The target is a bacterial DUF488 domain-containing protein.

Target sequence: MPQYSVYTVGHGSEDWDSFARRLSGHNIEVLMDVRAWPYVDASWFNRDRLEHNTRKKGWEYLWLGAKLGALTEDGRLDYLAKEREKRYQDGIVELMNMAAERNVCILSSQLDPMESHRHHLVAQTLMRHDIGVKHILGDGELLPAQADLFHGLPG

Starting nanobody, numbered sequentially along the chain: QVQLVESGGGLVQAGGSLRLSCAASGFTGSVWRMEWYRQAPGKEREGVALIYGNGHGTRYADSVKGRFTISRDNAKNTVYLQMNSLKPEDTAVYYCNVIVGGKDGSVKTYWGQGTQVTVSA

Predicted structure:
Amino acid sequence: MPQYSVYTVGHGSEDWDSFARRLSGHNIEVLMDVRAWPYVDASWFNRDRLEHNTRKKGWEYLWLGAKLGALTEDGRLDYLAKEREKRYQDGIVELMNMAAERNVCILSSQLDPMESHRHHLVAQTLMRHDIGVKHILGDGELLPAQADLFHGLPG
Amino acid sequence: QVQLVESGGGLVQAGGSLRLSCAASGFTGSVWRMEWYRQAPGKEREGVALIYGNGHGTRYADSVKGRFTISRDNAKNTVYLQMNSLKPEDTAVYYCNVIVGGKDGSVKTYWGQGTQVTVSA
Repeated sequence: MPQYSVYTVGHGSEDWDSFARRLSGHNIEVLMDVRAWPYVDASWFNRDRLEHNTRKKGWEYLWLGAKLGALTEDGRLDYLAKEREKRYQDGIVELMNMAAERNVCILSSQLDPMESHRHHLVAQTLMRHDIGVKHILGDGELLPAQADLFHGLPG
Repeated sequence: QVQLVESGGGLVQAGGSLRLSCAASGFTGSVWRMEWYRQAPGKEREGVALIYGNGHGTRYADSVKGRFTISRDNAKNTVYLQMNSLKPEDTAVYYCNVIVGGKDGSVKTYWGQGTQVTVSA
């Protein structure tokens, strides 16, 4: 039973203060960064800056981009193969364990969840484990995630 | 600009065959998968078949297994749906899509306009 939910967010191109307000509105306690490459020049959302600002807000920051990023270990886009990787499965367990105790939000770059692996990969996996997923949209409103068509069909 | 062009639809008698094509162009990034869907009048759109990028696998709805085959020509960025042993209940508008991903985690889905398949008794 989904006794708890995982939140998701995309940072887009907004500034830190606007981003932080969206998360504060939903009592987020842990930010889990699932970007495989969390570095952009001169951006508040580069890993080091993001970790610093997240801690200043009193939140916990974790980078899980190697485990939960969009690419396989050998750099391919293949969600079927990604889901079979031990590191992906371990990352999902880590995410679920944290979310059972804290309000956890996973982060990727794209503002629109429908344009991000956070919806099409990670959220789909969570929903198969009966974990609710709620996307924090750019206006701060929540959108409950829906299962993609064909996801989970046997081969 | 991205374009998907379906073709190959038409009218066929039950038991006959059709081959649908969907040619995709104008996108950048890696193809994650290509899919065929169908929608009959008054019904919800349903998945028919998919093929993953690199040709690693295919999936089929139970209603079409053994009769339909999805395949892909990577050089032409074209996906095909071979439909054999057609039944009147296969009558629908058939849509293709392509789902493209980037290294930054981006996902983009592009849809075609659809092609009509009508199977007469």

All structures and changes in binding described here are computed predictions, not measurements.

What does G101D do in the binder's CDR3?

Prediction: It is strongly deleterious, so the starting design remains the baseline. Gly101 only grazes the target's Leu77, and with Asp101 the binder cannot be placed reliably. A charge beside that hydrophobic side chain is plausibly costly.

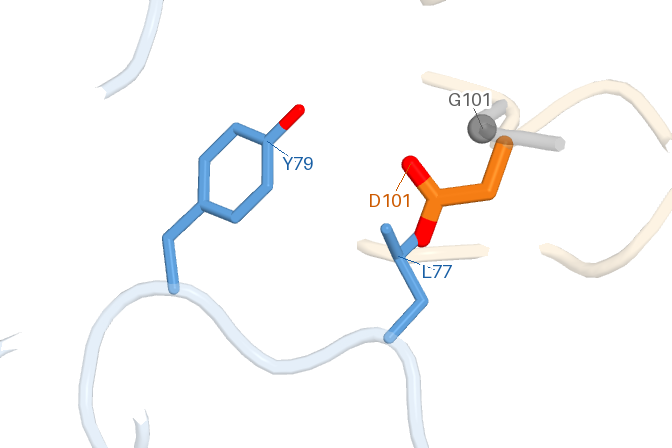
G101D is overlaid on the baseline pose near target Leu77 and Tyr79, with the old side chain gray, the new one orange and the target's residues blue. In every panel, a dashed line is a polar contact in that particular model; the discussion ignores those that don't recur across predictions.

How does N54R+S106Q, spanning CDR2 and CDR3, fare?

Prediction: This candidate ranks far worse and is dropped. In the baseline, Asn54 brushes the target's Arg76 and Ser106 rests against its Gln110, but the candidate has no dependable binding geometry. Repulsion between arginines or crowding at position 106 could be responsible.

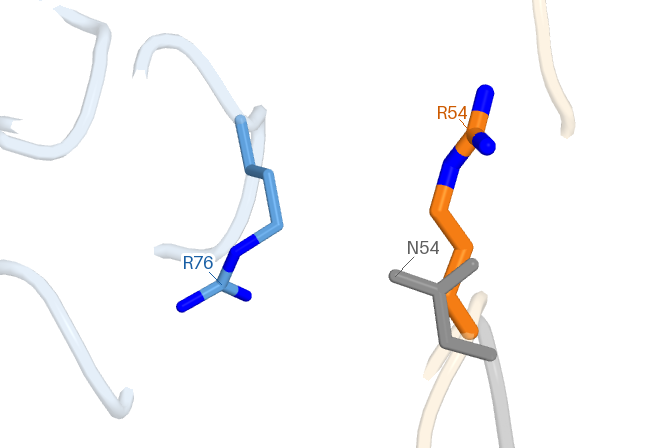
N54R is superimposed on the baseline pose beside target Arg76.

What about N54H+G105E, in the same two loops?

Prediction: The candidate is a far better predicted binder and becomes the baseline. Where Asn54 made only glancing contact, His54 hydrogen-bonds to the backbone of target Leu77 and lies against Asp78. Gly105 offered a backbone hydrogen bond to target His117; Glu105 instead reaches target Arg35, Ala36 and Ala70, hydrogen-bonding to both alanine backbones.

The binder's Trp32 also gains contact with target Asp78 and Leu80, and its Glu35 with target Leu149, while its Val107 leaves target Ser116. Both edits appear to anchor side chains on target loops, and this candidate alone cannot divide the credit.

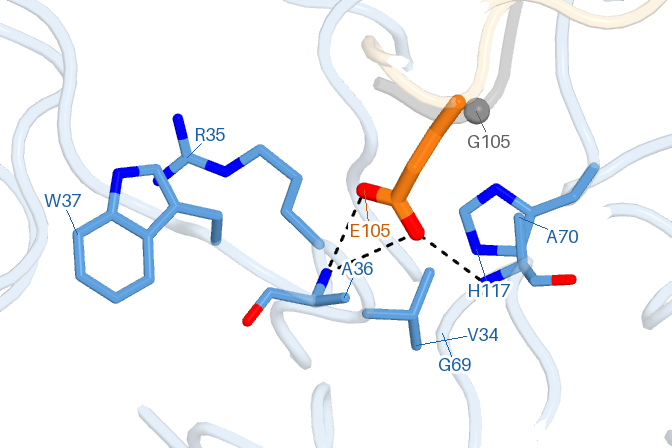
G105E is shown among target residues including Arg35, Ala36, Ala70 and His117.

What follows from S106R in CDR3?

Prediction: It ranks worse and is not kept. Arg106 preserves serine's contact with target Gln110 and adds a salt bridge to target Glu115. However, the binder's Glu35 and Leu50 lose target Leu149, and its Ala61 loses target Phe150. The long side chain may shift the binder, costing more than the new charge pair returns.

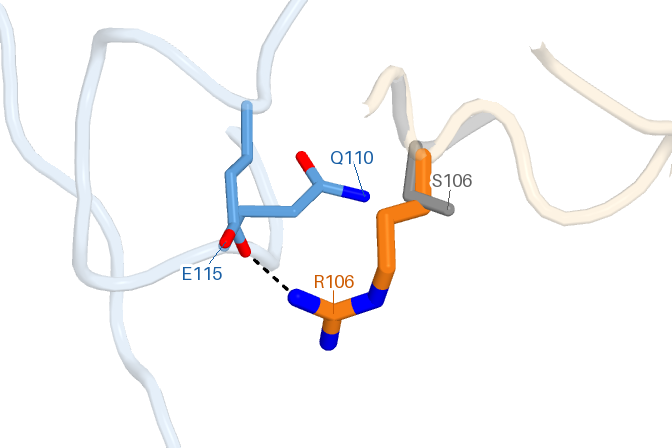
S106R appears with target Gln110 and Glu115.

How does H54P in CDR2 compare with the baseline?

Prediction: It gives a poorer predicted binder, so His54 stays. Proline loses both the hydrogen bond to target Leu77 and the contact with Asp78, and the recently gained contacts of the binder's Trp32 and Glu35 disappear. Proline cannot donate a hydrogen bond, and its rigid ring may also reshape the loop.

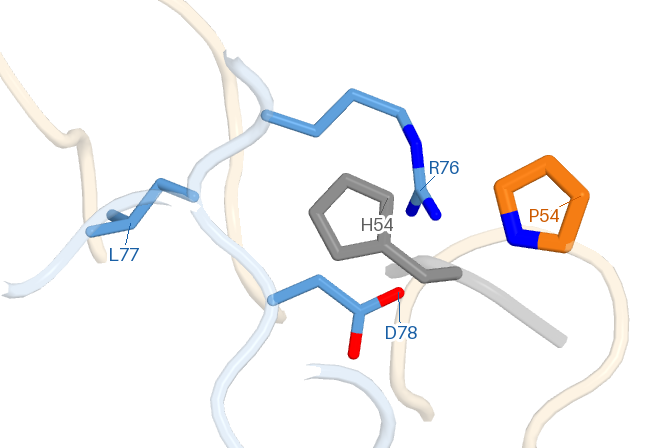
H54P is drawn beside target Arg76, Leu77 and Asp78.

What happens when S106Y puts an aromatic ring in CDR3?

Prediction: The edit is strongly deleterious and is discarded. Serine fits against target Gln110, whereas tyrosine leaves the complex without a trustworthy arrangement. Together with S106R, this suggests there is little room here.

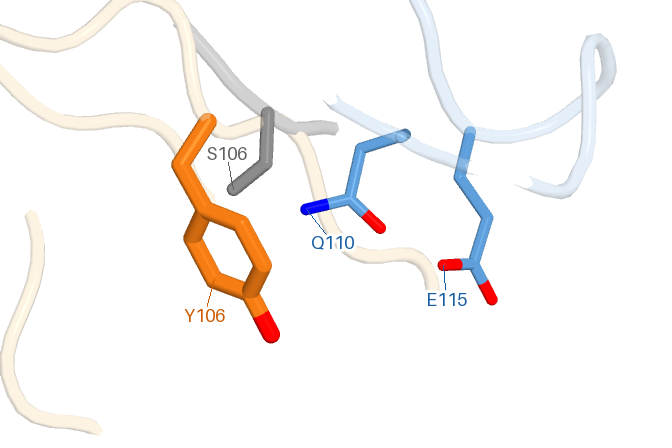
S106Y is shown with target Gln110 and Glu115.

Where does G101L, also in CDR3, rank?

Prediction: It ranks better and is carried forward. Glycine scarcely reached target Leu77, but Leu101 nestles against both Leu77 and Tyr79. The binder's Ser30 also meets that target leucine, and its Glu105 gains packing and a backbone hydrogen bond with target His117, although its Trp32 loses target Asp78. The contrast with aspartate suggests that this patch rewards a nonpolar side chain.

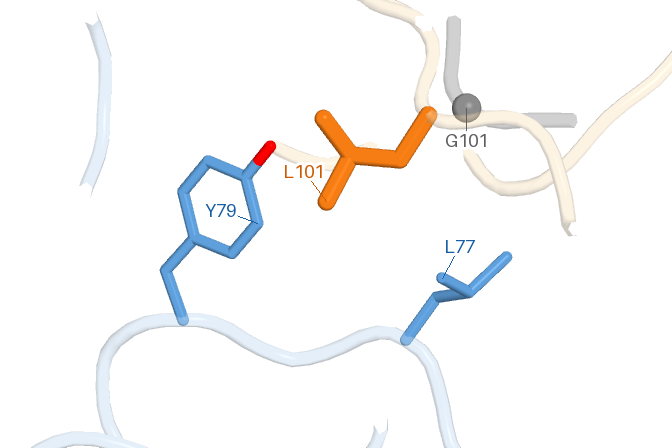
G101L is drawn with target Leu77 and Tyr79.

What is the effect of the CDR3 pair G102T+S106K?

Prediction: This is a much poorer predicted binder, and the baseline stands. Gly102 lightly touched target Leu77, while Thr102 finds no lasting partner. Lys106 leans more fully on target Gln110 than serine did, but two backbone hydrogen bonds vanish: binder Asp104 to target Gln110, and binder Glu105 to target His117. Either edit might distort the loop.

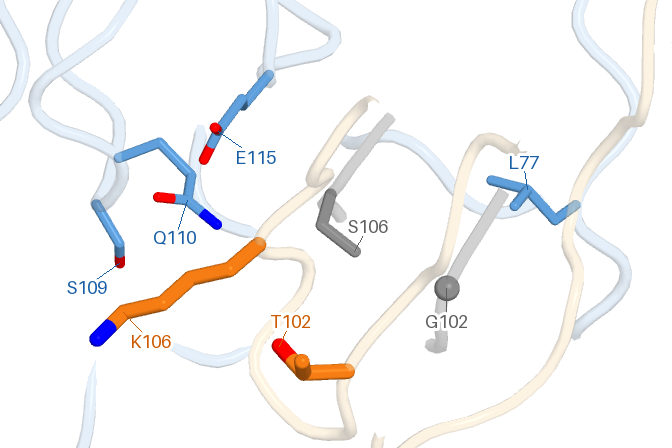
G102T+S106K is shown with target Leu77, Ser109, Gln110 and Glu115.

And S30W+S106K, in CDR1 and CDR3?

Prediction: The pair ranks far worse and is set aside. Ser30 sat against target Leu77, and Ser106 skimmed target Gln110 and Glu115; the candidate's placement is too uncertain to assign new contacts. Lysine fits the pattern of trouble with larger residues at 106, so tryptophan's share is unknown.

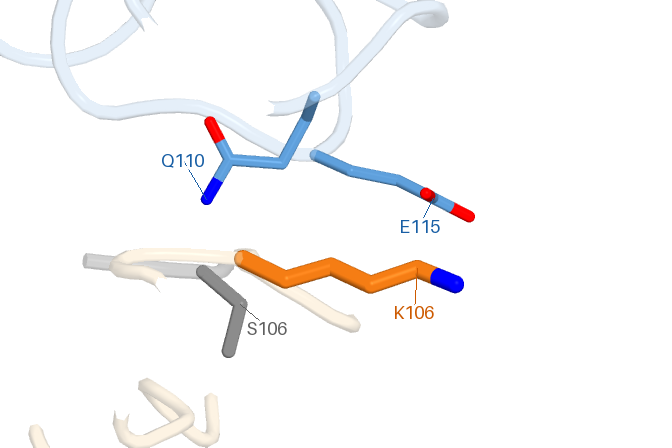
S106K appears beside target Gln110 and Glu115.

What does S30D do on its own in CDR1?

Prediction: It is neutral, and Ser30 is retained. Aspartate contacts target Leu77 as serine does. Unlike position 101, this site tolerates an acid near that leucine, perhaps because the charge can face water.

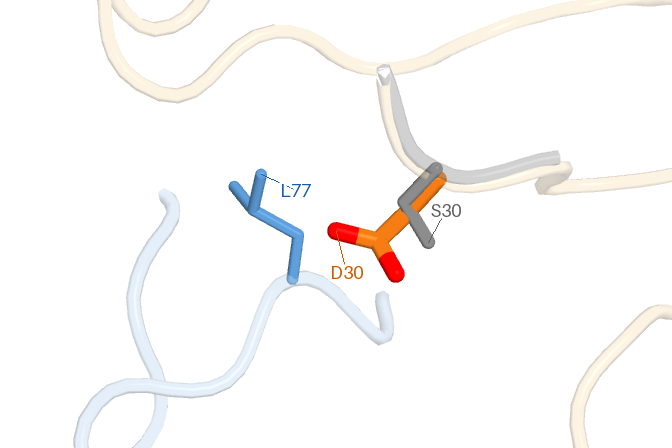
S30D is drawn next to target Leu77.

How does K108R, exchanging positive residues in CDR3, turn out?

Prediction: It ranks about the same, leaving the baseline unchanged. Lysine and arginine each form a salt bridge with target Glu115, so the exchange appears to add nothing.

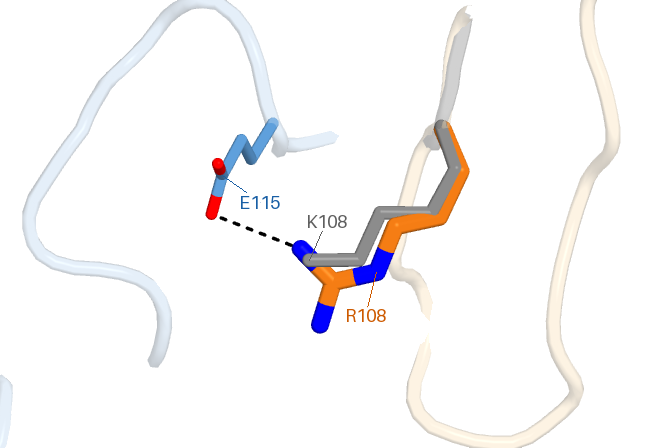
K108R is shown with target Glu115.

What if E105G returns this CDR3 position to glycine?

Prediction: The reversal is deleterious, so Glu105 stays. Glycine keeps the backbone hydrogen bond to target His117 but gives up the contacts with target Arg35, Ala36 and Ala70. A salt bridge between binder Arg33 and target Asp148 also goes, and new contacts from binder Lys103 and Val107 do not compensate. This isolates a contribution from glutamate, probably through its reach to the target's backbone.

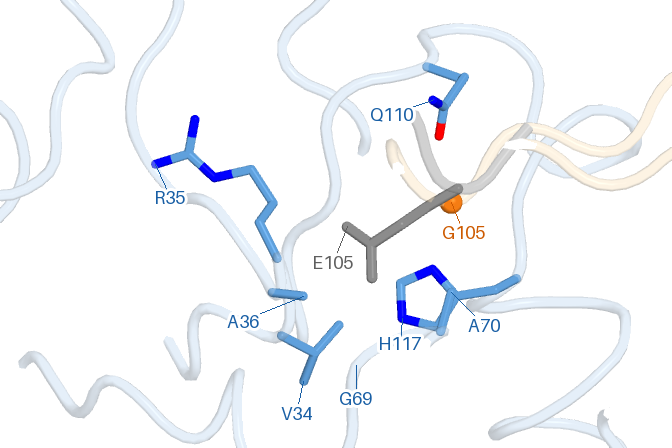
E105G appears among target residues including Arg35, Ala36, Ala70, Gln110 and His117.

What comes of S30Y+Y52E, in CDR1 and CDR2?

Prediction: The candidate ranks worse and is not adopted. Tyr30 maintains serine's contact with target Leu77, which binder Lys103 now also meets, but Glu52 loses tyrosine's hold on target Leu80. Nearby, the binder's His54 lets go of target Leu77 and Asp78, and its His56 loses a hydrogen bond to that aspartate. The losses cluster in CDR2, pointing toward Y52E, though neither edit is tested alone.

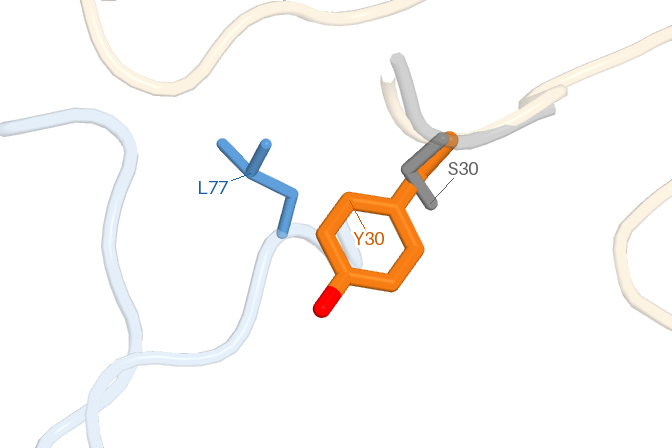
S30Y is drawn beside target Leu77.

How does the framework edit V48F fare?

Prediction: It is predicted to be beneficial and joins the baseline. Val48 has only marginal contact with target Phe150, and Phe48 is similarly peripheral to Leu149 and Phe150. These contacts do not explain the gain.

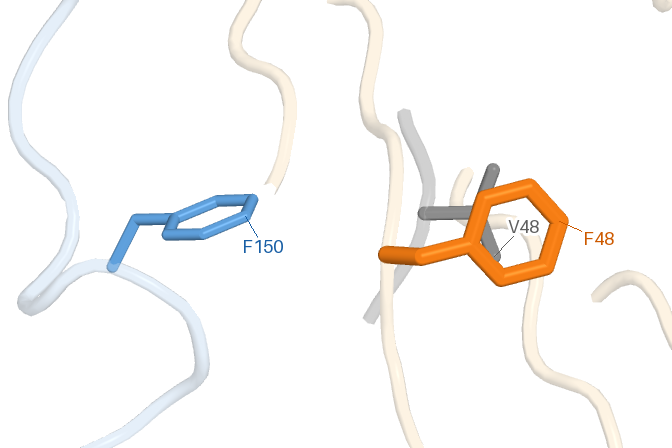
V48F is shown with target Phe150.

What does H54W do in CDR2?

Prediction: The edit is neutral, and His54 remains. Tryptophan still lies against target Asp78 but lacks histidine's hydrogen bond to Leu77. Since proline loses both and ranks worse, a ring against the aspartate may matter more than that bond, or tryptophan's larger surface may make up for it.

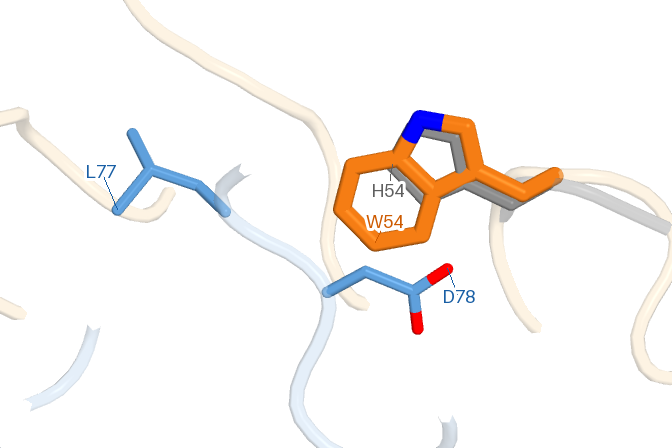
H54W appears with target Leu77 and Asp78.

How does K108R in CDR3 compare now that Phe48 is present?

Prediction: It again ranks about level, and Lys108 is kept. Lysine touches target Glu115 and forms a salt bridge with it, while this time arginine has no persistent contact. That salt bridge therefore seems to contribute little.

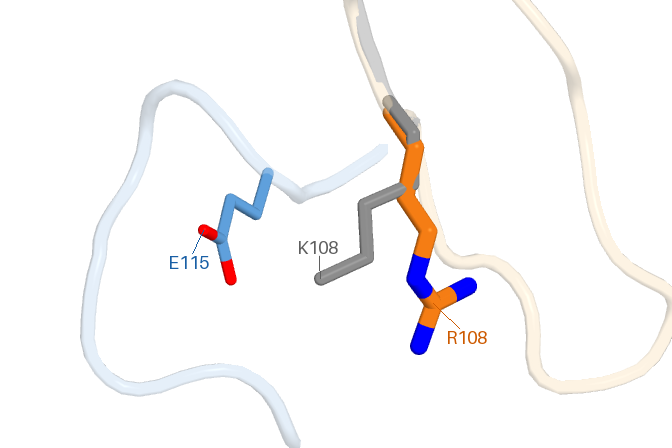
K108R is drawn beside target Glu115.

The best design overall carries V48F+N54H+G101L+G105E. It is a far better predicted binder than the start, with a confidently modelled interface.

Final sequence: QVQLVESGGGLVQAGGSLRLSCAASGFTGSVWRMEWYRQAPGKEREGFALIYGHGHGTRYADSVKGRFTISRDNAKNTVYLQMNSLKPEDTAVYYCNVIVLGKDESVKTYWGQGTQVTVSA

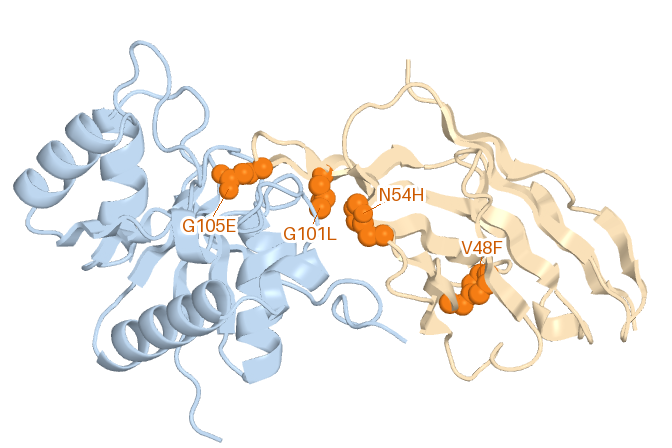
The whole final complex shows the target in pale blue and the binder in pale orange, with side chains that differ from the start as orange spheres.

For this target, the predictions favor a binder that covers the stretch from target Leu77 to Leu80. On the binder, that means nonpolar leucine at 101 and an aromatic ring such as histidine or tryptophan at 54, supported by Trp32, Tyr52 and His56. They also favor glutamate at binder position 105, reaching the backbone of target Ala36 and Ala70, within a CDR3 whose own backbone bonds to target Gln110, Glu115 and His117. Binder Glu35, Tyr37, Leu50 and Ala61 meet the target's Leu149 and Phe150 patch, and phenylalanine is preferred nearby at 48 for reasons that remain unclear.

Binder position 30 accepts serine or aspartate, and 108 accepts lysine or arginine. The predictions disfavor aspartate at 101, proline at 54, glycine at 105 and possibly an acid in place of Tyr52. Most consistently, they favor keeping the small serine at 106, since every candidate that enlarges it ranks worse, even one that gains a salt bridge.